# Editing a minibinder against SsrA-binding protein

The target is SsrA-binding protein from Verrucomicrobiales.

Target sequence: MSDEISKNRKARHEYHILETYEAGMELKGTEVKSIRAGKVNIADSFARVEKGQLFLYGCDIQPWETAGSWFQHQSRRPRRLLVHKSEILKLDLQTSQKGCTLVCLRMYWHNRKVKVEIGVAKGKTHTDKRHALKDQVEKREAQREMSRFNKGR

Starting binder: GEEEEDEERLRFLIFPLIRLIRRVIRIMEEARRGGGEERKEKLRRLDNLFIHMYFIIKDIIRVLRRMAQ

The predicted pose of the binder on its target:
């Protein structure tokens, strides 16, 4: 029984992930229906603070087929992310002053709500990509070890 | 120092920009070969990639302006 909806596999390959934040997502009813059907892709998504609000761009939620065109959502419209104002301020500083990009790492269900994991990210060079691939393998091995202990609970 | 940190920030911004440009080129080629709704979907995806590149370029400009102080 997995709570994961979508995962951005390229993000950890292309970026150093410095921190992560959980955010809610402001969605239309038709978008929730499409997400329940697994019709979502976050591979091109990124986040940005604009005018004191956090927005997710490039999250593709396919139109819900039974809705008429009048009621359809735009598949890649910007969507407001729901985080505390103090977190918005931190994210704004990290993008504006420290050269970080905000990437969406995964989307999942939590307490019957859609949540996203937003990573504070710095882009990798060619050399950094090789080191990050090695580190990613090591992290997966460590996480497998933790999963064994957690399952033994 | 600060100058080395700014140069590193530029590298962390420039390489993602290069990757996005390569992705744009690939998608443009796929769109030229395809047709109908698949072509339209690829063109919509390009729109998002250019928006992402726009924000990265804004961040690069901010770093460059700081370095020129």
């Amino acid at each position: 029984m997995s709570d994961e909806i979508s995962k951005n596999r390229k993000a950890r390959h292309e970026y150093h992930i410095l921190e992560t934040y959980e955010a809610g997502m402001e969605l239309k009813g038709t978008e929730v229906k499409s997400i329940r059907a697994g019709k979502v892709n976050i591979a091109d998504s990124f986040a940005r603070v604009e005018k004191g609000q956090l927005f997710l761009y490039g999250c593709d939620i396919q139109p819900w087929e039974t809705a008429g065109s009048w009621f359809q959502h735009q598949s890649r419209r910007p969507r407001r992310l729901l985080v505390h104002k103090s977190e918005i301020l931190k994210l704004d500083l990290q993008t504006s002053q420290k050269g970080c990009t905000l990437v969406c790492l995964r989307m999942y269900w939590h307490n019957r709500k859609v949540k996203v994991e937003i990573g504070v990210a710095k882009g990798k060079t060619h050399t950094d990509k090789r080191h990050a691939l090695k580190d990613q393998v090591e992290k997966r091995e460590a996480q497998r070890e933790m999963s064994r202990f957690n399952k033994g609970r | 120092g600060e100058e080395e940190e700014d140069e590193e920030r530029l590298r962390f911004l420039i390489f993602p920009l290069i990757r996005l440009i390569r992705r744009v080129i690939r998608i443009m080629e796929e769109a030229r070969r395809g047709g109908g709704e698949e072509r339209k979907e690829k063109l919509r995806r390009l729109d998002n990639l250019f928006i992402h590149m726009y924000f990265i370029i804004k961040d690069i400009i901010r770093v460059l302006r700081r370095m020129a102080q």

All structures and binding outcomes here come from computed models of the complex, not from measurements.

## Step 1: Pro16Thr

The binder's Pro16, in helix 1, rests against target Tyr15 and Gly123. The modeled complex suggests that Pro16Thr leaves binding about the same as at the start, and it is not kept. Threonine only grazes Tyr15, so proline's packing seems dispensable.

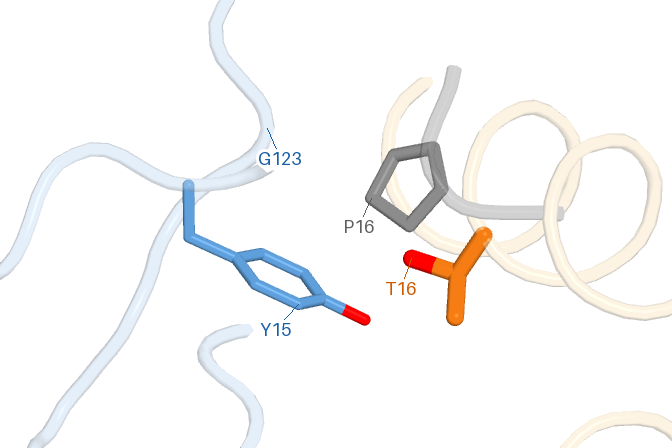
Pro16Thr beside target Tyr15 and Gly123, with the old side chain gray, the new one orange and target residues blue. Only one of the repeated predictions is pictured each time, with dashes for its possible hydrogen bonds; the discussion ignores those that don't recur across predictions.

## Step 2: Arg11Ala/Glu41Arg/Leu49Ile

Of these binder residues, only Glu41 in helix 2 has steady contacts, pairing with target Arg76 near target Asp60. In this variant, the predicted hold is essentially unchanged, and the edits are dropped. None of the new residues makes steady contact; losing both an attraction and a repulsion at 41 may cancel out.

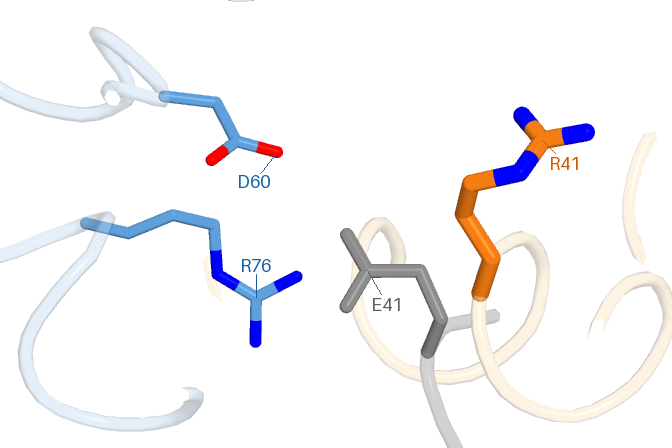
Glu41Arg with target Asp60 and Arg76.

## Step 3: Phe55Leu

The binder's Phe55, in helix 2, lies against target Phe46, Arg48, Glu50 and Tyr57. The Phe55Leu variant is predicted to engage less strongly than the starting design and is discarded. Its placement is uncertain, but leucine probably covers this partly aromatic patch less well than a ring.

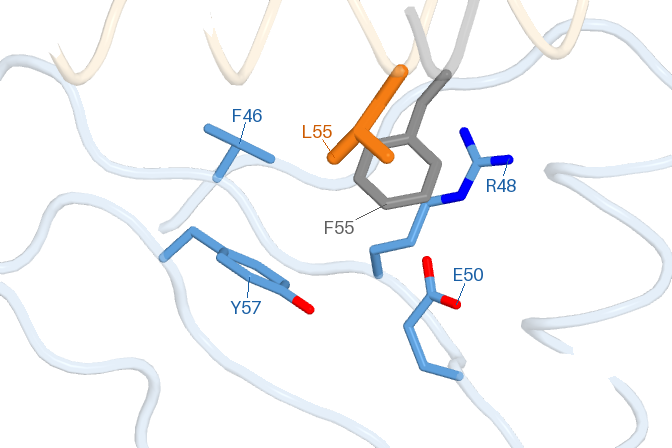
Phe55Leu with target Phe46, Arg48, Glu50 and Tyr57.

## Step 4: Leu13Lys/Pro16Val/Arg19Trp/Arg44Leu

Binder Leu13 touches target Gly99, Pro16 meets target Tyr15 and Gly123, Arg19 reaches target Glu14, Lys124 and Lys129, and Arg44 lies on target Arg76. Predicted affinity after these edits falls sharply, so the starting design stays. No reliable pose emerges. Tryptophan's bulk or lysine's charge might disrupt helix 1's fit, but neither is isolated.

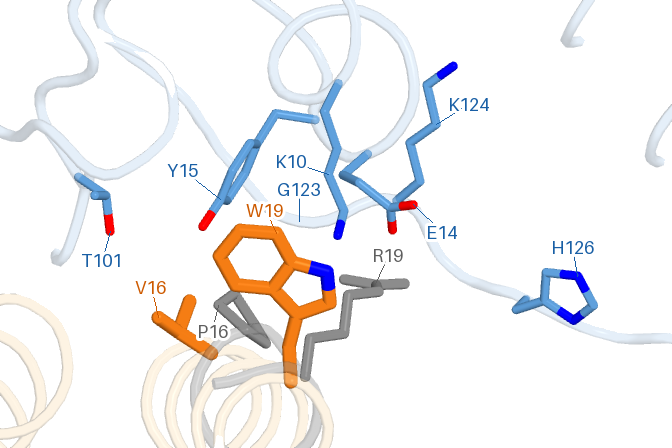
Arg19Trp and Pro16Val amid target residues including Glu14, Tyr15, Gly123 and Lys124.

## Step 5: His52Tyr

The binder's His52, in helix 2, leans on target Phe46. Modeling suggests that His52Tyr loosens binding relative to the start, so histidine stays. The new contacts are unclear, though the larger ring may not fit.

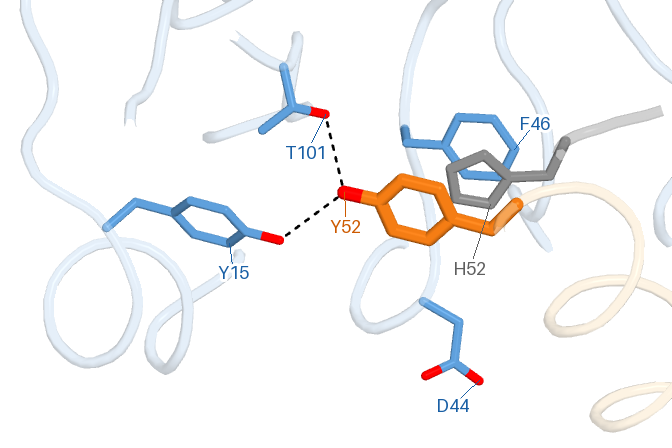
His52Tyr with target Tyr15, Asp44, Phe46 and Thr101.

## Step 6: Arg9Asn/Arg23Ile/Glu41Asp/Asp59Phe

Binder Arg9 touches target Lys98. The others form salt bridges: Arg23 with target Glu14 and Asp44, Glu41 with target Arg76, and Asp59 with target Arg48. In this variant, the computed hold is far weaker, and the edits are dropped. The binder cannot be placed reliably; replacing charged partners with hydrophobic groups is a plausible cause.

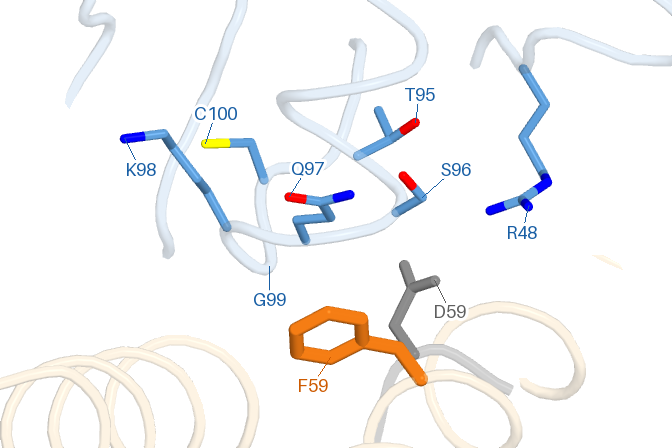
Asp59Phe with target Arg48 and Thr95 through Cys100.

## Step 7: Arg9Glu/Glu41Arg/Phe55Glu

Binder Arg9 meets target Lys98, Glu41 pairs with target Arg76, and Phe55 covers the target's Phe46 and Tyr57 patch. This variant is predicted to engage much less strongly than the start and is discarded. Without a dependable pose, one suspect is the acid at 55, which removes a ring and could repel target Glu50.

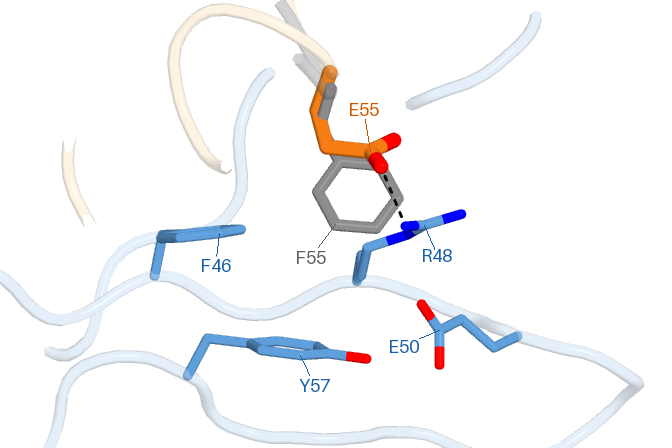
Phe55Glu with target Phe46, Arg48, Glu50 and Tyr57.

## Step 8: Phe12Gln/Glu41Asp/Phe55Tyr

Binder Phe12 rests on target Lys122, Glu41 pairs with target Arg76, and Phe55 covers the aromatic patch. Predicted affinity after these edits is roughly maintained, and the starting design stays. Gln12 still touches Lys122, while Asp41 loses the salt bridge. Tyr55 preserves the packing and hydrogen-bonds to target Glu50 and Tyr57, suggesting that either ring serves.

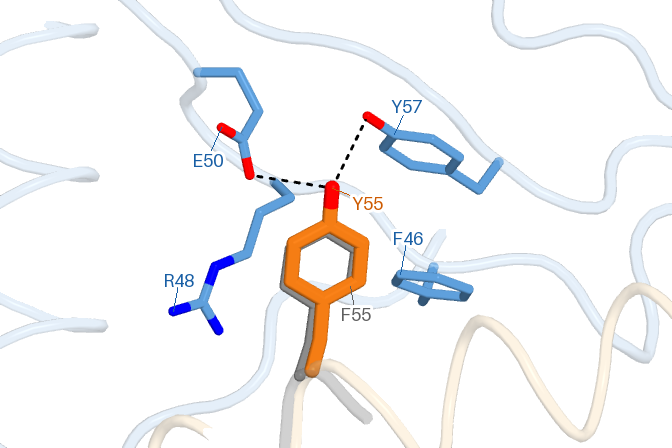
Phe55Tyr with target Phe46, Arg48, Glu50 and Tyr57.

## Step 9: Arg9Ala/Phe12Asn/Ile27Leu

In the binder's helix 1, Arg9 touches target Lys98, Phe12 touches target Lys122, and Ile27 has no steady partner. The modeled complex suggests that these edits tighten binding greatly, making this the best design so far.

Ala9 still meets Lys98, Asn12 hydrogen-bonds to that residue's backbone while touching target Gly99 and Lys122, and Leu27 stays uninvolved. Elsewhere, binder Glu8 pairs with Lys122, binder Arg44 bonds to target Gln72, and binder Arg66 bonds to the backbone of target Ser96. Smaller side chains may let the binder settle beside these lysines, though no single edit can be credited.

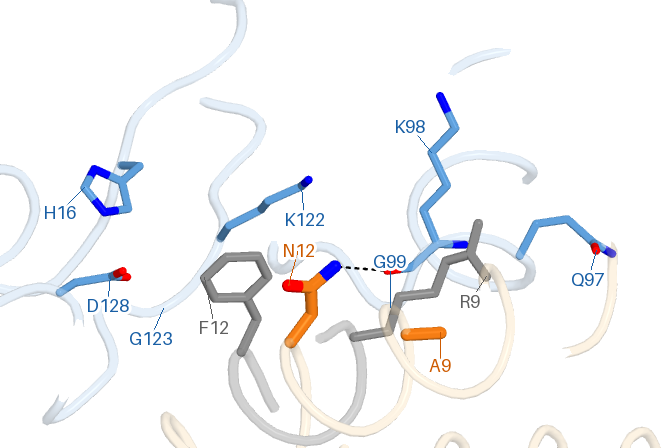
Phe12Asn and Arg9Ala amid target residues including Lys98, Gly99 and Lys122.

## Step 10: Leu13Phe/Phe55Leu/Arg62Lys

Binder Leu13 touches target Gly99, Phe55 covers the aromatic patch, and Arg62 sits near target Arg48. In this variant, the predicted hold is far weaker than in the step 9 design, which stays. Phe13 keeps its contact, Lys62 has no steady one, and Leu55 loses target Glu50 and Tyr57. Hydrogen bonds from binder Arg44 and Arg66 also disappear. As in step 3, losing the ring probably contributes.

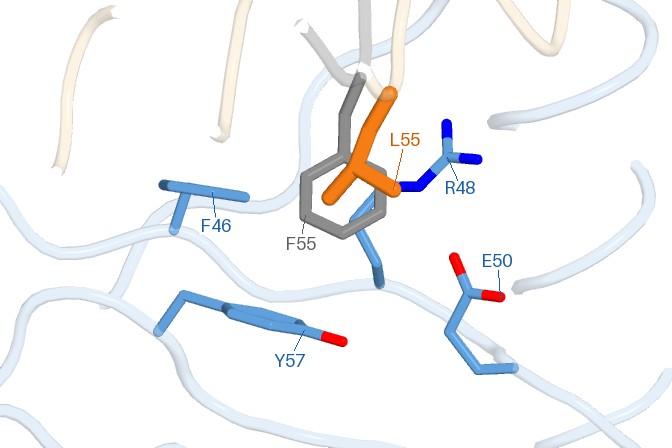
Phe55Leu with target Phe46, Arg48, Glu50 and Tyr57.

## Step 11: Arg45Gln

The binder's Arg45, in helix 2, forms a salt bridge with target Asp44. The Arg45Gln variant is predicted to engage about as strongly as the best design so far and is not kept. Glutamine merely brushes target Asp44 and Arg76, but binder Arg23 takes over the bridge, perhaps compensating.

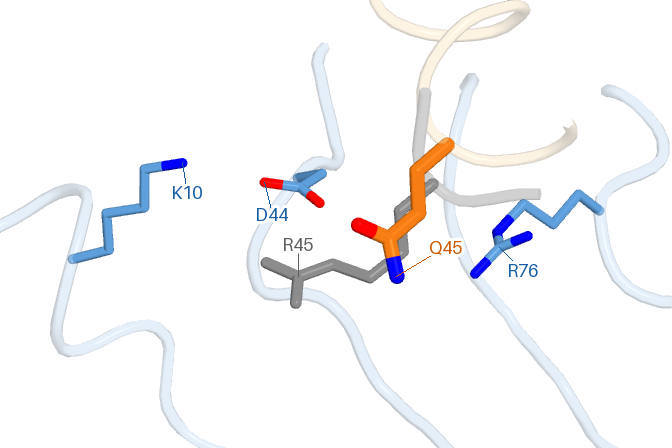
Arg45Gln with target Lys10, Asp44 and Arg76.

## Step 12: Arg66Ala

Near the end of helix 2, binder Arg66 hydrogen-bonds to the backbone of target Ser96 and Gln97. Computed affinity after Arg66Ala decreases, so arginine stays. Alanine makes no steady contact, and the missing bonds likely explain the loss.

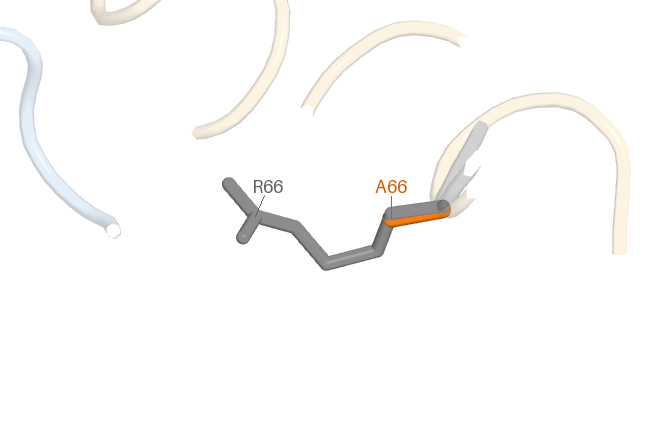
Arg66Ala, with the old binder overlaid on the new pose and no target residue close enough to draw.

## Step 13: Leu49Val

The binder's Leu49, in helix 2, just grazes target Asp44. Modeling suggests that Leu49Val makes little difference to binding, and it is dropped. Valine loses that marginal contact, which apparently contributes little.

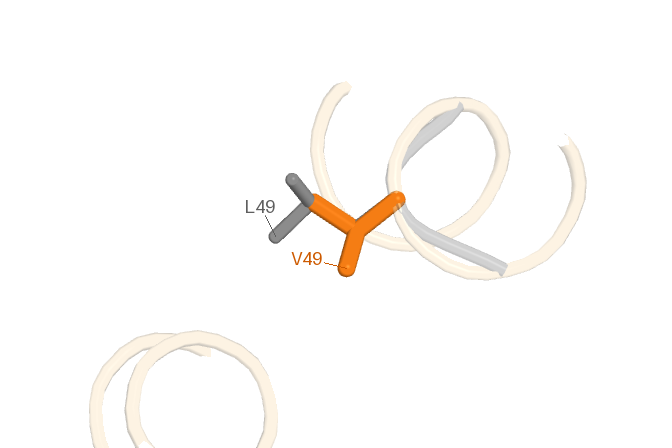
Leu49Val, with the old binder laid over the new pose and no target residue within drawing range.

## Step 14: Arg66Met

This edit replaces the binder arginine bonded to target Ser96 and Gln97. In the Arg66Met variant, the predicted hold is weaker, so the step 9 design stands. Methionine only brushes those residues, and binder Arg44 loses its bond to target Gln72. Together with alanine, this suggests that position 66 needs hydrogen-bond donors as well as reach.

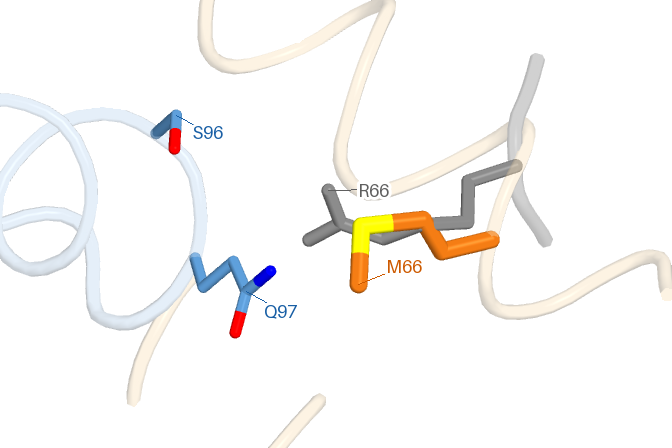
Arg66Met with target Ser96 and Gln97.

## Step 15: Ala9Gly/Arg23Lys/Arg44Gln

Binder Ala9 touches target Lys98, Arg23 grazes target Asp44, and Arg44 packs and hydrogen-bonds with target Gln72 and Arg76. This variant is predicted to engage less strongly than the best design so far and is discarded. Lys23 pairs with target Glu14, but Gly9 loses contact and Gln44 only skims Arg76. Those losses, perhaps with glycine's tendency to weaken helices, seem to outweigh the gain.

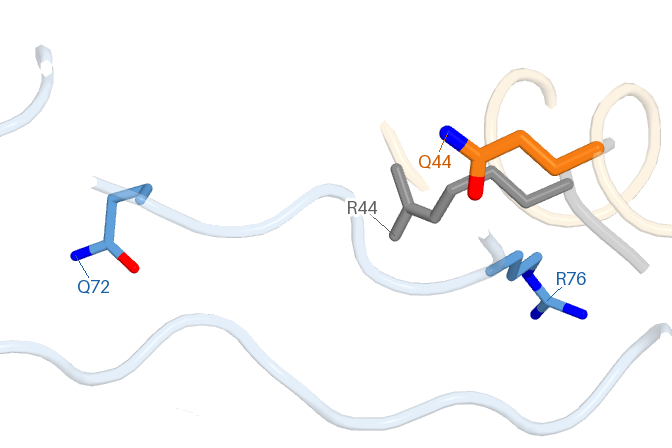
Arg44Gln with target Gln72 and Arg76.

## Step 16: Asp47Glu

The binder's Asp47, in helix 2, has no steady target partner. Expected affinity after Asp47Glu is about the same, and the edit is dropped. Glutamate finds no partner either, as befits a position outside the interface.

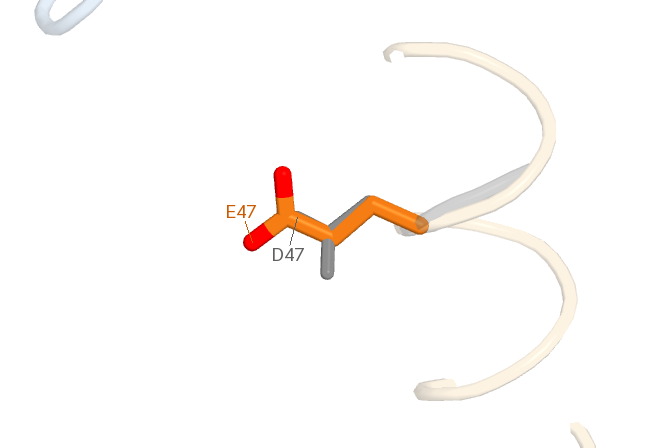
Asp47Glu, with the old binder superimposed on the new pose and no target residue near enough to show.

## Step 17: Pro16Ala/Asn48Gly/Arg62Met

Binder Pro16 rests on target Tyr15 and Gly123, Asn48 bonds to the backbone of target Asp44 and Gly58, and Arg62 neighbors target Arg48. The modeled complex suggests that these edits leave binding about level, and they are not kept. Ala16 and Gly48 retain only glancing contacts, while Met62 meets target Ser96 and removes a like-charge pairing. Gains may be masking losses.

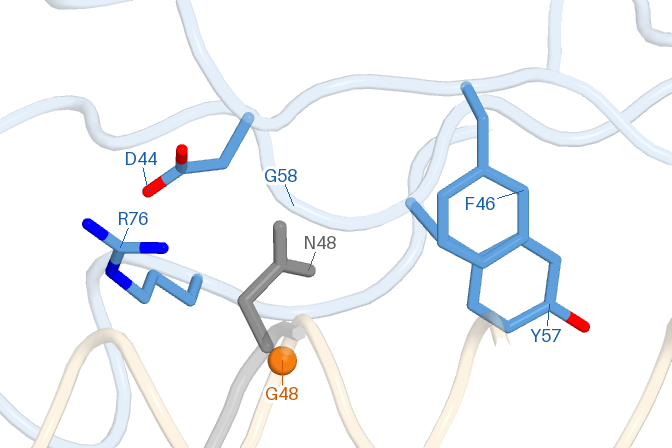
Asn48Gly with target Asp44, Phe46, Tyr57, Gly58 and Arg76.

## Step 18: Pro16Thr

Binder Pro16 still lies against target Tyr15 and Gly123 in the step 9 design. The Pro16Thr variant is predicted to engage far more strongly and becomes the best design so far.

Threonine fits against target Tyr15 and Thr101 and hydrogen-bonds to the Gly123 backbone. Binder Phe15 also reaches Gly123, and binder Arg23 bonds to the backbone of target Ala43, although binder Arg44 loses its bond to target Gln72. The same edit is neutral in step 1, so the step 9 edits probably position helix 1 where threonine can make its bond.

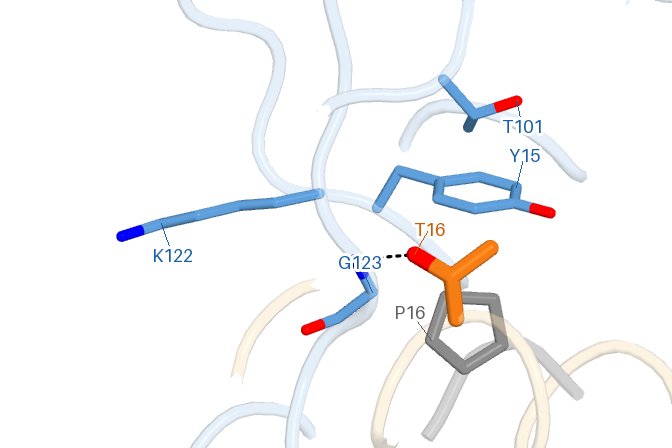
Pro16Thr with target Tyr15, Thr101, Lys122 and Gly123.

## Step 19: Phe15Asn/Arg19Val/Arg26Glu/Arg45Gln

Binder Phe15 touches target Gly123 and Thr125, while Arg19 pairs with target Glu14 but lies against target Lys129. Binder Arg26 sits near target Lys10, and Arg45 pairs with target Asp44. Predicted affinity after these edits increases over the step 18 design, and all are kept.

Asn15 retains Gly123, Val19 nestles against target Glu14, Tyr15 and Gly123, Glu26 forms a salt bridge with Lys10, and Gln45 hydrogen-bonds to Asp44. Less positive charge beside the target's lysines plausibly helps, though the contributions cannot be separated.

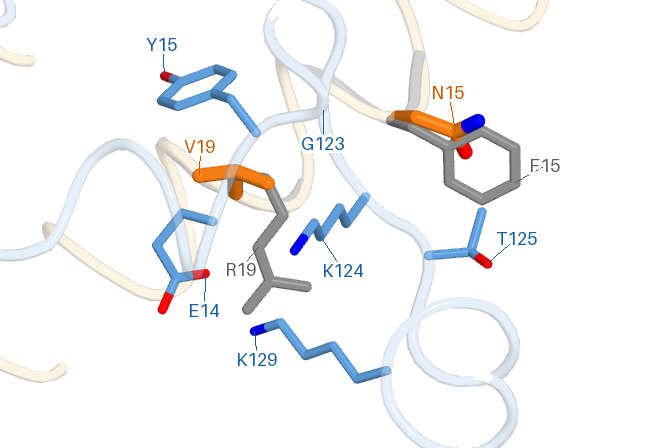
Arg19Val and Phe15Asn with target Glu14, Tyr15, Gly123, Lys124, Thr125 and Lys129.

## The final design and what the predictions favor

The best design overall comes from step 19: GEEEEDEEALRNLINTLIVLIRRVIELMEEARRGGGEERKEKLRQLDNLFIHMYFIIKDIIRVLRRMAQ

It carries Arg9Ala/Phe12Asn/Phe15Asn/Pro16Thr/Arg19Val/Arg26Glu/Ile27Leu/Arg45Gln. Its interface is confidently modeled, with predicted binding far stronger than at the start.

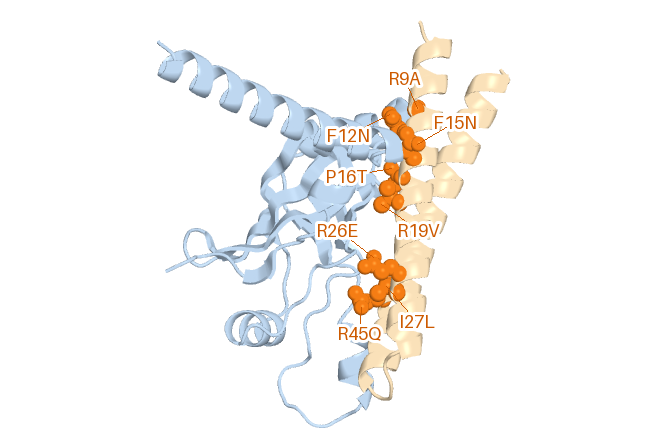
The final complex, with the target pale blue, the binder pale orange and side chains that differ from the start as orange spheres.

On the binder's helix 1, the predictions favor compact polar residues that bond to the target's backbone: Asn12 to Lys98 and Thr16 to Gly123. They also favor small nonpolar residues at 9 and 19, and an acid at 26 facing target Lys10. Only threonine's benefit is isolated, and it appears only with the step 9 edits present.

On helix 2, they favor an aromatic ring at 55 over target Phe46 and Tyr57, histidine at 52, and arginine at 66 reaching the backbone of target Ser96. Binder Asp59 keeps its salt bridge with target Arg48, though it is never tested alone. Binder positions 45, 47 and 49 tolerate the replacements tried.

The models argue against leucine or glutamate at binder position 55, tyrosine at 52, and nonpolar residues at 66. More tentatively, they discourage glycine at 9, added bulk or positive charge on helix 1's contact face, and hydrophobic replacements at 23 and 59.